Designing a minibinder for a Clostridium rubrerythrin protein

The target is a rubrerythrin diiron-binding domain-containing protein from Clostridium.

Target sequence: MYKLTDLIDKIIKIEELGAELYIKKSEGLEGQENIKILAKALASQERKHIKIYEDFRENIMNCEDIDVEFDIYDKASKLVYEFMHLSVSKEIHEVKDLLDLAIGFEKDYLGLVKRIRGLFVSAPNDMETNNYKLLTVIISQEEEHVRDLESVLKKINTNM

Starting binder: DDYRRRLRRLADDEDFAADEDGEEYAAVTILLLSFLERSDDDDDEDIEEILDEFLDAFERRRR

Folding the sequences together gives this model.
């Protein structure tokens, strides 16, 4: 029997890959300290989100872990697999390029988690469940992160 | 604790953003300030290391 925490672990893994992506894209950019600093800041924020999600995950394990029907788990796992195998080829030459990459990644990740949450809803009462509420917390955190990044990009574009 | 004040001063400095290098430093300043305003006090050590690195890079770029 699959558990909700098994699915949350896959979602957390994608956040870890996001943090690694930012660092990897900044490597080898000699003399571009601002891009490297931004990459470290973005990765640090992803790791803060991971800690928040790990704390929620542990609370579920300590109180009541939720069984996930195989069909739902299988569909969610396929969505995660497809996401993890997407290729990222954006070249990074300036700070705005890395910020654009981050916004795009976070929007795609947000879309993924929203699709996964939708798999748990057959009737309106399903939105009162702990699995729906946990995924909603994750979505809310990611929506706030996207808004922050978009606000910064907008300010940069206005000043140019 | 001084980081917010120092970053806000840099973000408000219009002469600082007058060249191409200044525009990138202004963007990073704005982002770091945004992260600090949303940050709780948990992993302060990580963000402080990033802030120290940024401010050191800023001092090296001043001419």
């Amino acid at each position: 029997m699959y558990k909700l925490t098994d699915l949350i672990d896959k979602i957390i893994k994608i956040e870890e890959l996001g943090a690694e992506l930012y660092i990897k894209k900044s490597e080898g950019l000699e003399g571009q300290e601002n891009i490297k600093i931004l990459a470290k800041a973005l990765a640090s924020q992803e790791r803060k989100h991971i800690k928040i999600y790990e704390d929620f995950r542990e609370n579920i394990m300590n109180c009541e872990d939720i069984d996930v029907e195989f069909d739902i788990y299988d569909k969610a796992s396929k969505l995660v697999y497809e996401f993890m195998h997407l290729s990222v080829s954006k070249e990074i030459h300036e700070v705005k390029d890395l910020l654009d990459l981050a916004i795009g990644f976070e929007k795609d990740y947000l879309g993924l988690v929203k699709r996964i949450r939708g798999l748990f809803v057959s009737a309106p009462n399903d939105m009162e469940t702990n699995n729906y509420k946990l995924l909603t917390v994750i979505i809310s955190q990611e929506e706030e992160h996207v808004r922050d990044l978009e606000s910064v990009l907008k300010k940069i574009n206005t000043n140019m | 604790d001084d980081y917010r004040r120092r970053l806000r001063r840099l973000a408000d400095d219009e002469d600082f953003a007058a060249d191409e290098d200044g525009e990138e430093y202004a963007a990073v300043t704005i982002l770091l300030l945004s992260f600090l305003e949303r940050s709780d006090d948990d992993d302060d050590e990580d963000i402080e290391e990033i802030l120290d690195e940024f401010l050191d890079a800023f001092e090296r770029r001043r001419r």

All structures and outcomes here are computed predictions, and none has been tested experimentally.

1. Q: The starting binder is our template, the best design so far. Its E23 rests on target M160 and its I30 on target K155. Does E23→R with I30→L outperform it? A: Yes, predicted binding improves, and this becomes the template. R23 meets target N159, L30 grazes target V152 and K155, and binder R38 gains a hydrogen bond to target H145. Neither edit can be credited alone.

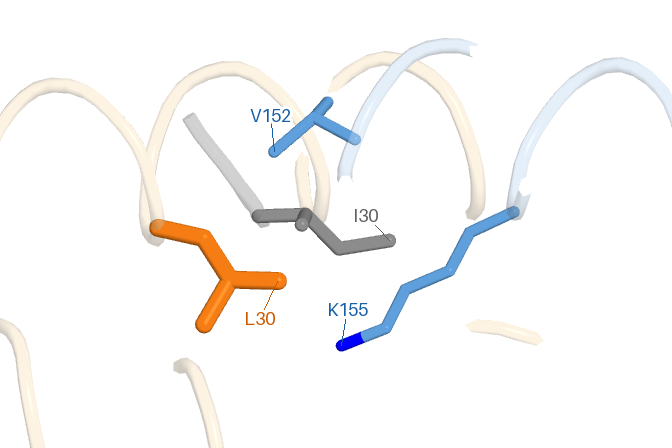
I30→L beside target V152 and K155, with the old side chain gray, the new one orange and target residues blue. Dashes in these pictures mark polar contacts in a single prediction; a bond that most other predictions lack is treated as absent in the text.

2. Q: Binder R23 touches target N159, I50 touches target K40 and A41, F54 covers target I37, and D42 has no steady partner. How would binding shift with R23→K, D42→E, I50→V and F54→L? A: It would likely weaken, so the template stays. The new residues keep the same partners, but the smaller V50 and L54 may cover them less fully.

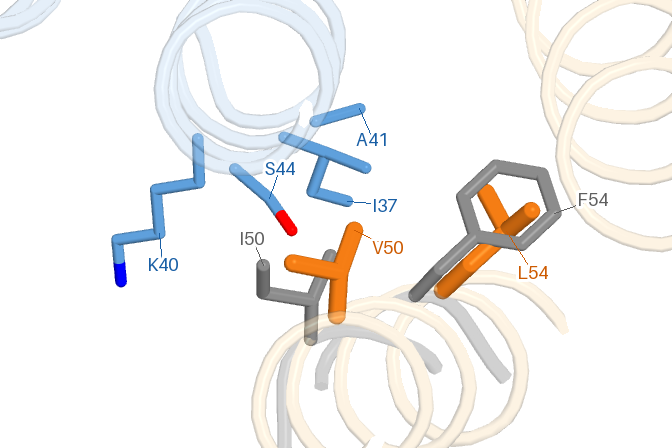
I50→V and F54→L with target I37, K40, A41 and S44.

3. Q: Binder E20 sits near target E94, R23 on target N159, Y25 on target N34, and L32 just within reach of target A41. How would E20→T, R23→E, Y25→L and L32→F change the interaction? A: They are predicted to weaken it sharply. No reliable bound arrangement emerges, leaving no contacts to explain the loss.

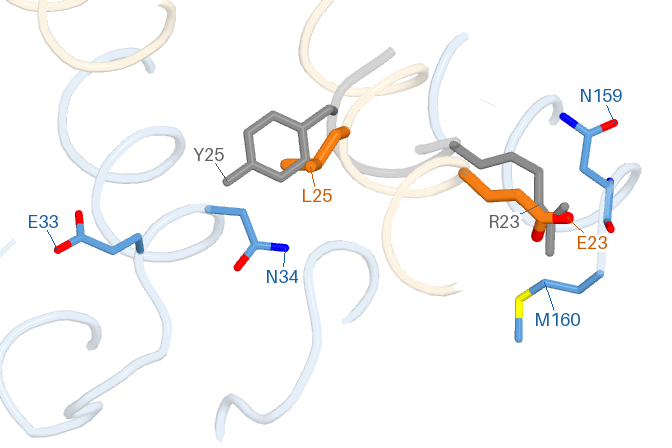
R23→E and Y25→L with target E33, N34, N159 and M160.

4. Q: On the binder's third helix, L31 nestles against target L38, L149 and V152, while E37 has no steady partner. Are L31→V and E37→R beneficial, detrimental or neutral? A: Beneficial, by prediction, and both enter the template. V31 keeps the same hydrophobic partners, and R37 forms salt bridges with target E144 and D148. A positive charge plausibly suits this acidic patch, though the compact valine may also help.

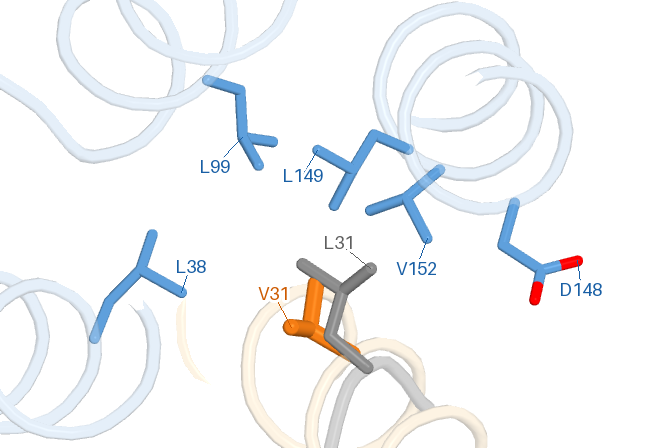
L31→V with target L38, L99, D148, L149 and V152.

5. Q: Binder D21 brushes target N34. Binder E24 lies near the like-charged target E94, but rests on target V95 and hydrogen-bonds to its backbone. How do D21→E and E24→K change affinity? A: They probably lower it. E21 has no steady contact, and K24 only skims target N34 and V95. Losing the hydrogen bond and packing may cost more than removing the repulsion gains.

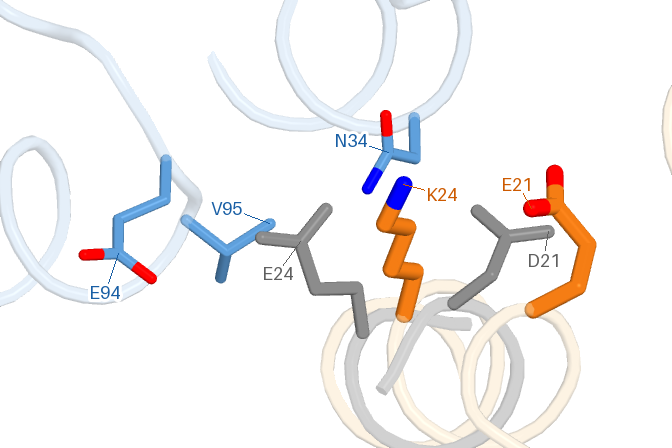
E24→K and D21→E with target N34, E94 and V95.

6. Q: Binder F35 lies across target A41, L42, Q45 and H145, and F54 covers target I37. Do F35→M and F54→V leave binding intact? A: No, predicted binding suffers. M35 no longer reaches target H145, while V54 still touches target I37. Either lost ring could matter, although shrinking F54 also accompanied the decline in design 2.

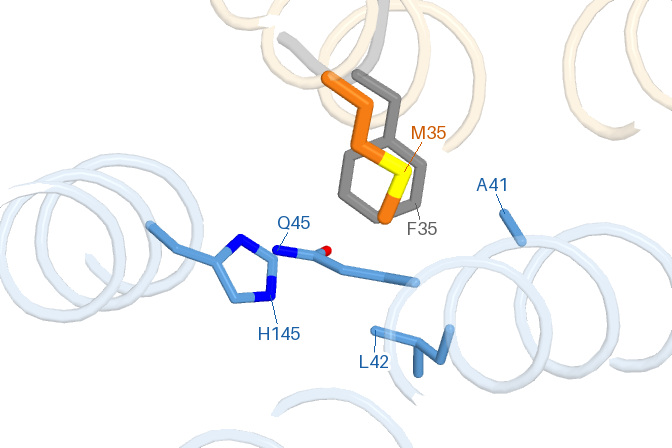
F35→M with target A41, L42, Q45 and H145.

7. Q: Binder A27 touches target I156, while D15 and F16 in the second helix have no steady target contact. Does D15→E with F16→L and A27→I outperform the template? A: Yes, it is predicted to, and all three edits are kept. I27 spans target V95 and I156, while E15 and L16 stay off the interface. Fuller hydrophobic packing at 27 is the likeliest explanation, though that edit is not tested alone.

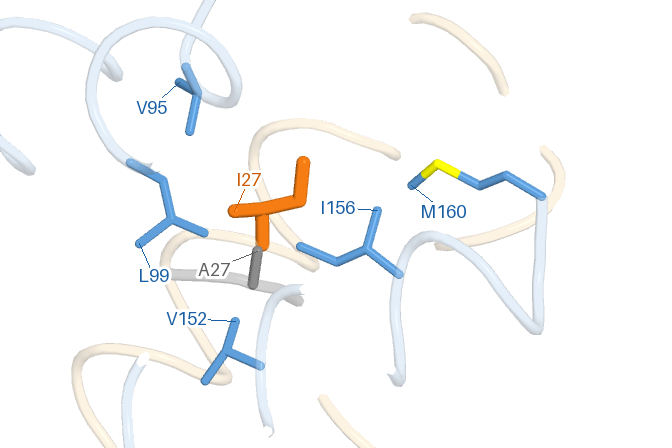
A27→I with target V95, L99, V152, I156 and M160.

8. Q: Binder S34 grazes target D148, and D1 and A11 have no steady partners. How would binding shift with D1→S, A11→I and S34→T? A: It would probably not shift, and the template stands. T34 settles against target D148, but binder D44 loses its salt bridge to target K48, so small changes may cancel.

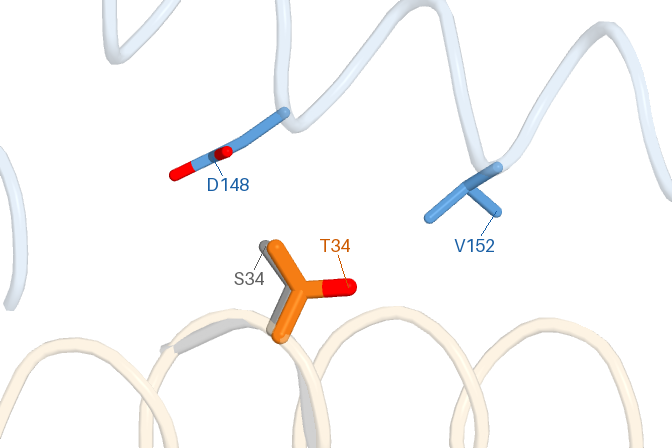
S34→T with target D148 and V152.

9. Q: Binder V31 touches target L38 and V152, I50 touches target K40 and A41, and R60 pairs with target E33. How would V31→M, I50→V and R60→Y change the interaction? A: They would be expected to weaken it greatly. M31 additionally reaches target L99 and L149, V50 keeps its partners, and Y60 loses the salt bridge. That loss, crowding at 31 or thinner packing at 50 could each contribute.

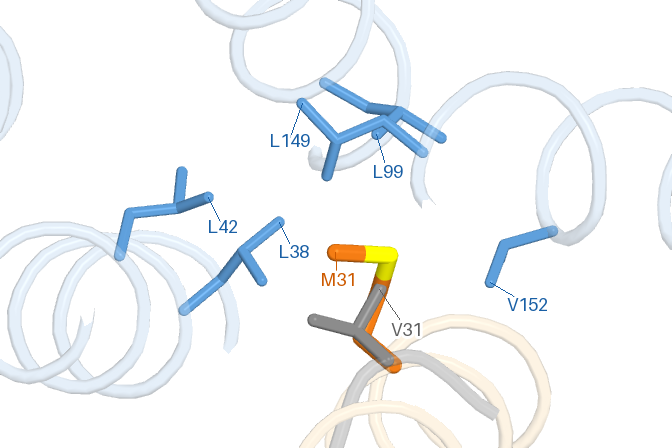
V31→M with target L38, L42, L99, L149 and V152.

10. Q: Neither binder D21 nor the loop residue D40 steadily touches the target. Which label fits D21→E with D40→G: beneficial, detrimental or neutral? A: Neutral, as modelled, so neither is kept. The replacements stay off the interface too. This makes E24→K the likelier cause of the decline in design 5, albeit on an earlier template.

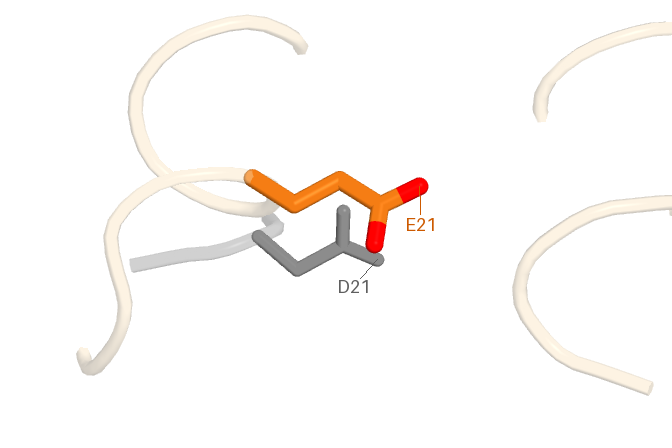
D21→E, with no target residue close enough to draw.

11. Q: Binder L30 rests on target V152 and K155, L32 brushes target A41, and R61 has no steady partner. Binder R38 hydrogen-bonds to target H49 and pairs with target D148. How do L30→F, L32→V, R38→E and R61→K change affinity? A: They probably lower it severely, and the model finds no convincing placement. A glutamate facing the acidic target D148 is one suspect among the four edits.

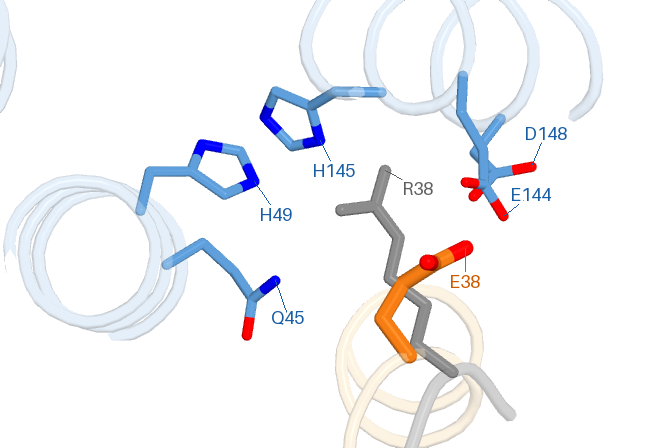
R38→E laid onto the earlier design's pose, with target Q45, H49, E144, H145 and D148.

12. Q: Binder V31 sits against target L38 and V152, and D46 skims target S44 and R47. Do V31→F and D46→Q leave binding intact? A: No, they are predicted to impair it. Q46 skims the same residues. F31 spreads onto target A41, L42, Q45 and L149, while binder F35 loses target A41 and L42. The new ring seems to displace its neighbour.

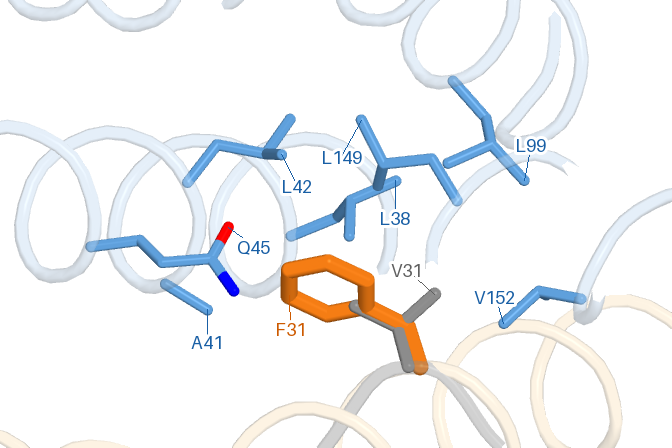
V31→F with target L38, A41, L42, Q45, L99, L149 and V152.

13. Q: Binder E24 hydrogen-bonds to the backbone of target V95, I27 spans target V95 and I156, and S34 grazes target D148. Does E24→L with I27→W and S34→R beat the template? A: No, the prediction is far worse, with no dependable complex. Leucine's side chain cannot hydrogen-bond and tryptophan may be too bulky, but both explanations are guesses.

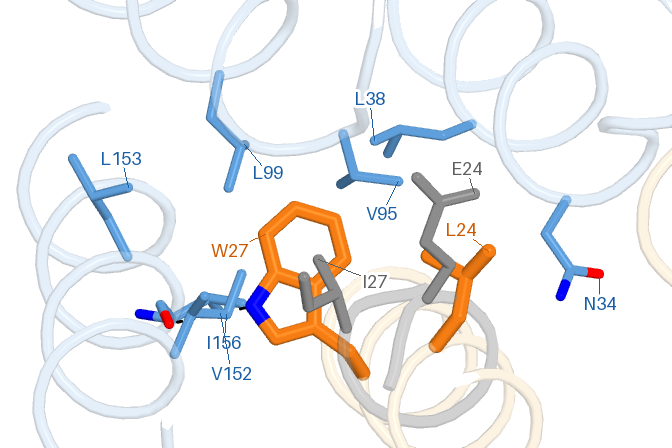
I27→W and E24→L with target N34, L38, V95, L99, V152, L153 and I156.

14. Q: Binder Y25 touches target N34, L30 touches target V152 and K155, and R38 engages target H49 and D148. How would binding shift with Y25→H, L30→I and R38→E? A: It would likely weaken a great deal. H25 and I30 make only glancing contact, and E38 lies against target H145 without arginine's hydrogen bond or salt bridge. Charge repulsion and looser packing may both contribute.

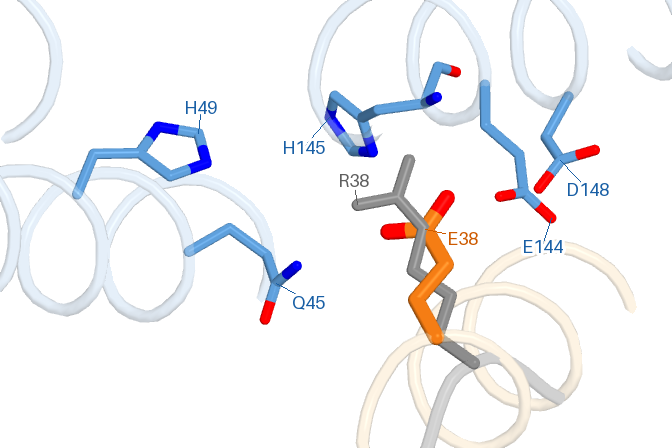
R38→E with target Q45, H49, E144, H145 and D148.

15. Q: Binder L30 covers target V152 and K155, L32 grazes target A41, R38 engages target H49 and D148, and R60 pairs with target E33. How would L30→A, L32→F, R38→K and R60→L change the interaction? A: The model has it weakening steeply. F32 rests on target I37 and A41, and K38 keeps the salt bridge to target D148. However, contacts with target K155, H49 and E33 disappear from the other edited positions, and those losses may add up.

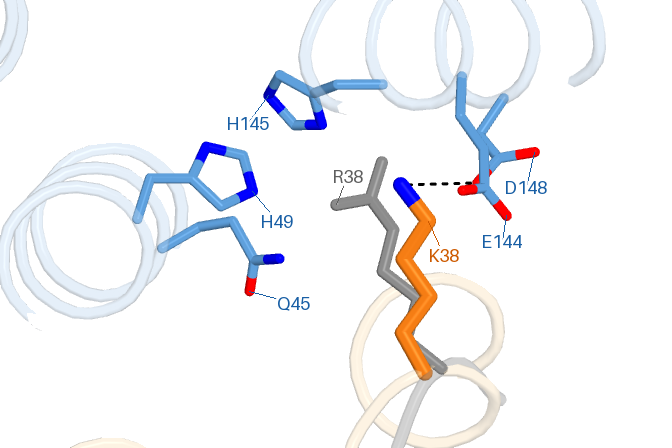
R38→K with target Q45, H49, E144, H145 and D148.

16. Q: Binder E24 holds target V95, Y25 touches target N34, S34 skims target D148, and F35 covers target A41, L42, Q45, H145 and L149. Are E24→D, Y25→F, S34→I and F35→R beneficial, detrimental or neutral? A: Neutral in the prediction, so the template stays. D24 loses the backbone hydrogen bond, F25 still touches target N34, and I34 presses on target D148. R35 hydrogen-bonds to target S44 and lies along target Q45 and K48. These new contacts may offset the lost ones.

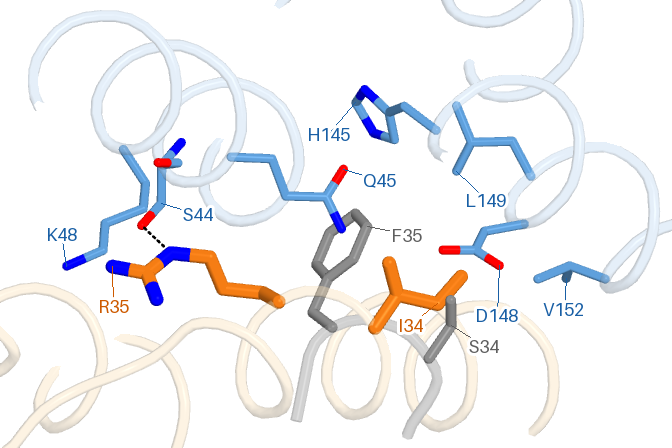
F35→R and S34→I with target S44, Q45, K48, H145, D148, L149 and V152.

17. Q: Binder E24 holds target V95, F35 covers the patch around target L42, and A57 brushes target E33 and I37. How do E24→T, F35→Q and A57→Y change affinity? A: They probably lower it drastically. The binder has no trustworthy position on the target, so the cause is unclear. Design 16 cautions against blaming the loss of F35 alone.

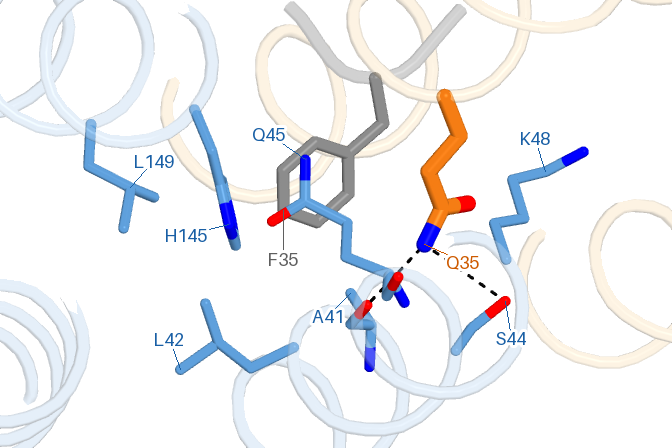
F35→Q with target A41, L42, S44, Q45, K48, H145 and L149.

18. Q: Binder L30 rests on target V152 and K155, and L32 just reaches target A41. Do L30→A and L32→I leave binding intact? A: No, computed binding falls heavily. A30 keeps target V152 but loses K155, while I32 still grazes target A41. Lost packing at 30 is plausible, though a beta-branched residue at 32 could also unsettle the binder's helix.

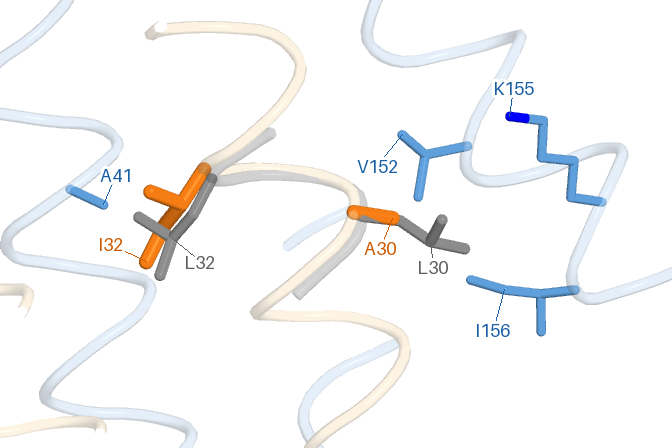
L30→A and L32→I with target A41, V152, K155 and I156.

19. Q: Binder S34 skims target D148, I47 skims target S44, and R8 and E45 have no steady partners. Does R8→Q with S34→T, E45→P and I47→L outperform the template? A: Yes, predicted binding improves, and all four are kept. T34 rests on target D148, Q8, P45 and L47 make no steady contact, and binder S39 gains a hydrogen bond to target K48. Since S34→T brought no net gain in design 8, the others may help indirectly, perhaps with proline steadying the start of the fourth helix.

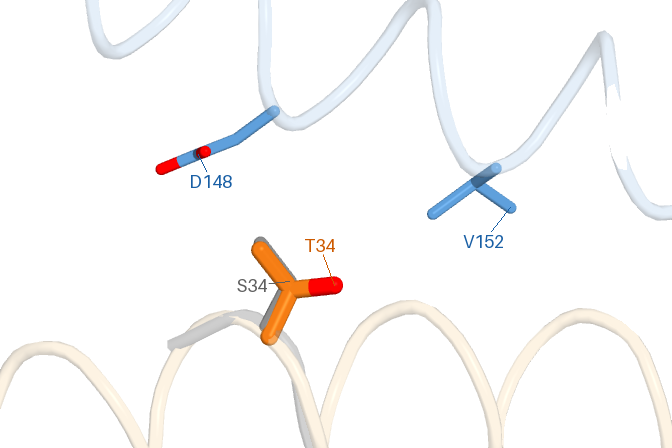
S34→T with target D148 and V152.

Design 19 is the best overall, and its predicted binding is far better than the starting binder's. It carries the edits from designs 1, 4, 7 and 19.

Final binder: DDYRRRLQRLADDEELAADEDGREYAIVTLVLLTFLRRSDDDDDPDLEEILDEFLDAFERRRR

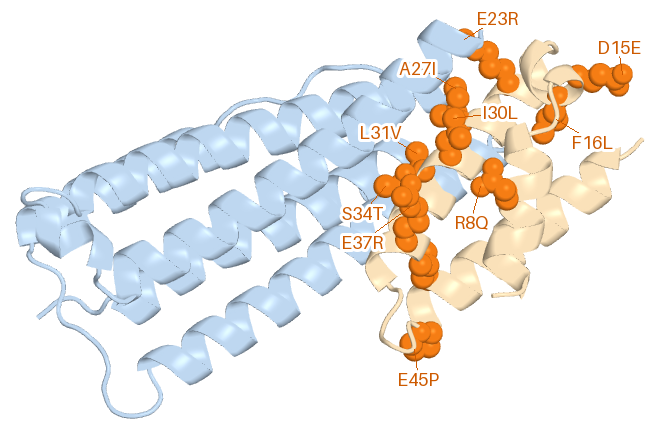
The final complex, with the target pale blue, the binder pale orange and side chains that differ from the start as orange spheres.

What does this target want? The predictions favor a third helix with modestly sized hydrophobic side chains: I27 against target V95 and I156, L30 against target V152 and K155, and V31 against target L38, L99 and V152. Phenylalanine at 35 suits the patch around target L42, although arginine is tolerated in one combination. On the fourth helix, I50 covers target K40 and A41, and F54 covers target I37.

Around this core, the predictions favor binder E24 hydrogen-bonding to the backbone of target V95, R38 pairing with target D148, and R60 pairing with target E33. Binder S39 and D44 engage target K48, and binder E53 pairs with target K40. Binder R37 arrives with an improvement, but its salt bridges do not persist in the final model.

The predictions argue against bulky residues at binder position 31, smaller ones at 30, 50 or 54, and reversed charges at 24 or 38. Every design that replaces L32 also fares much worse, despite its slight target contact. Because edits always come in groups, these preferences remain inferences.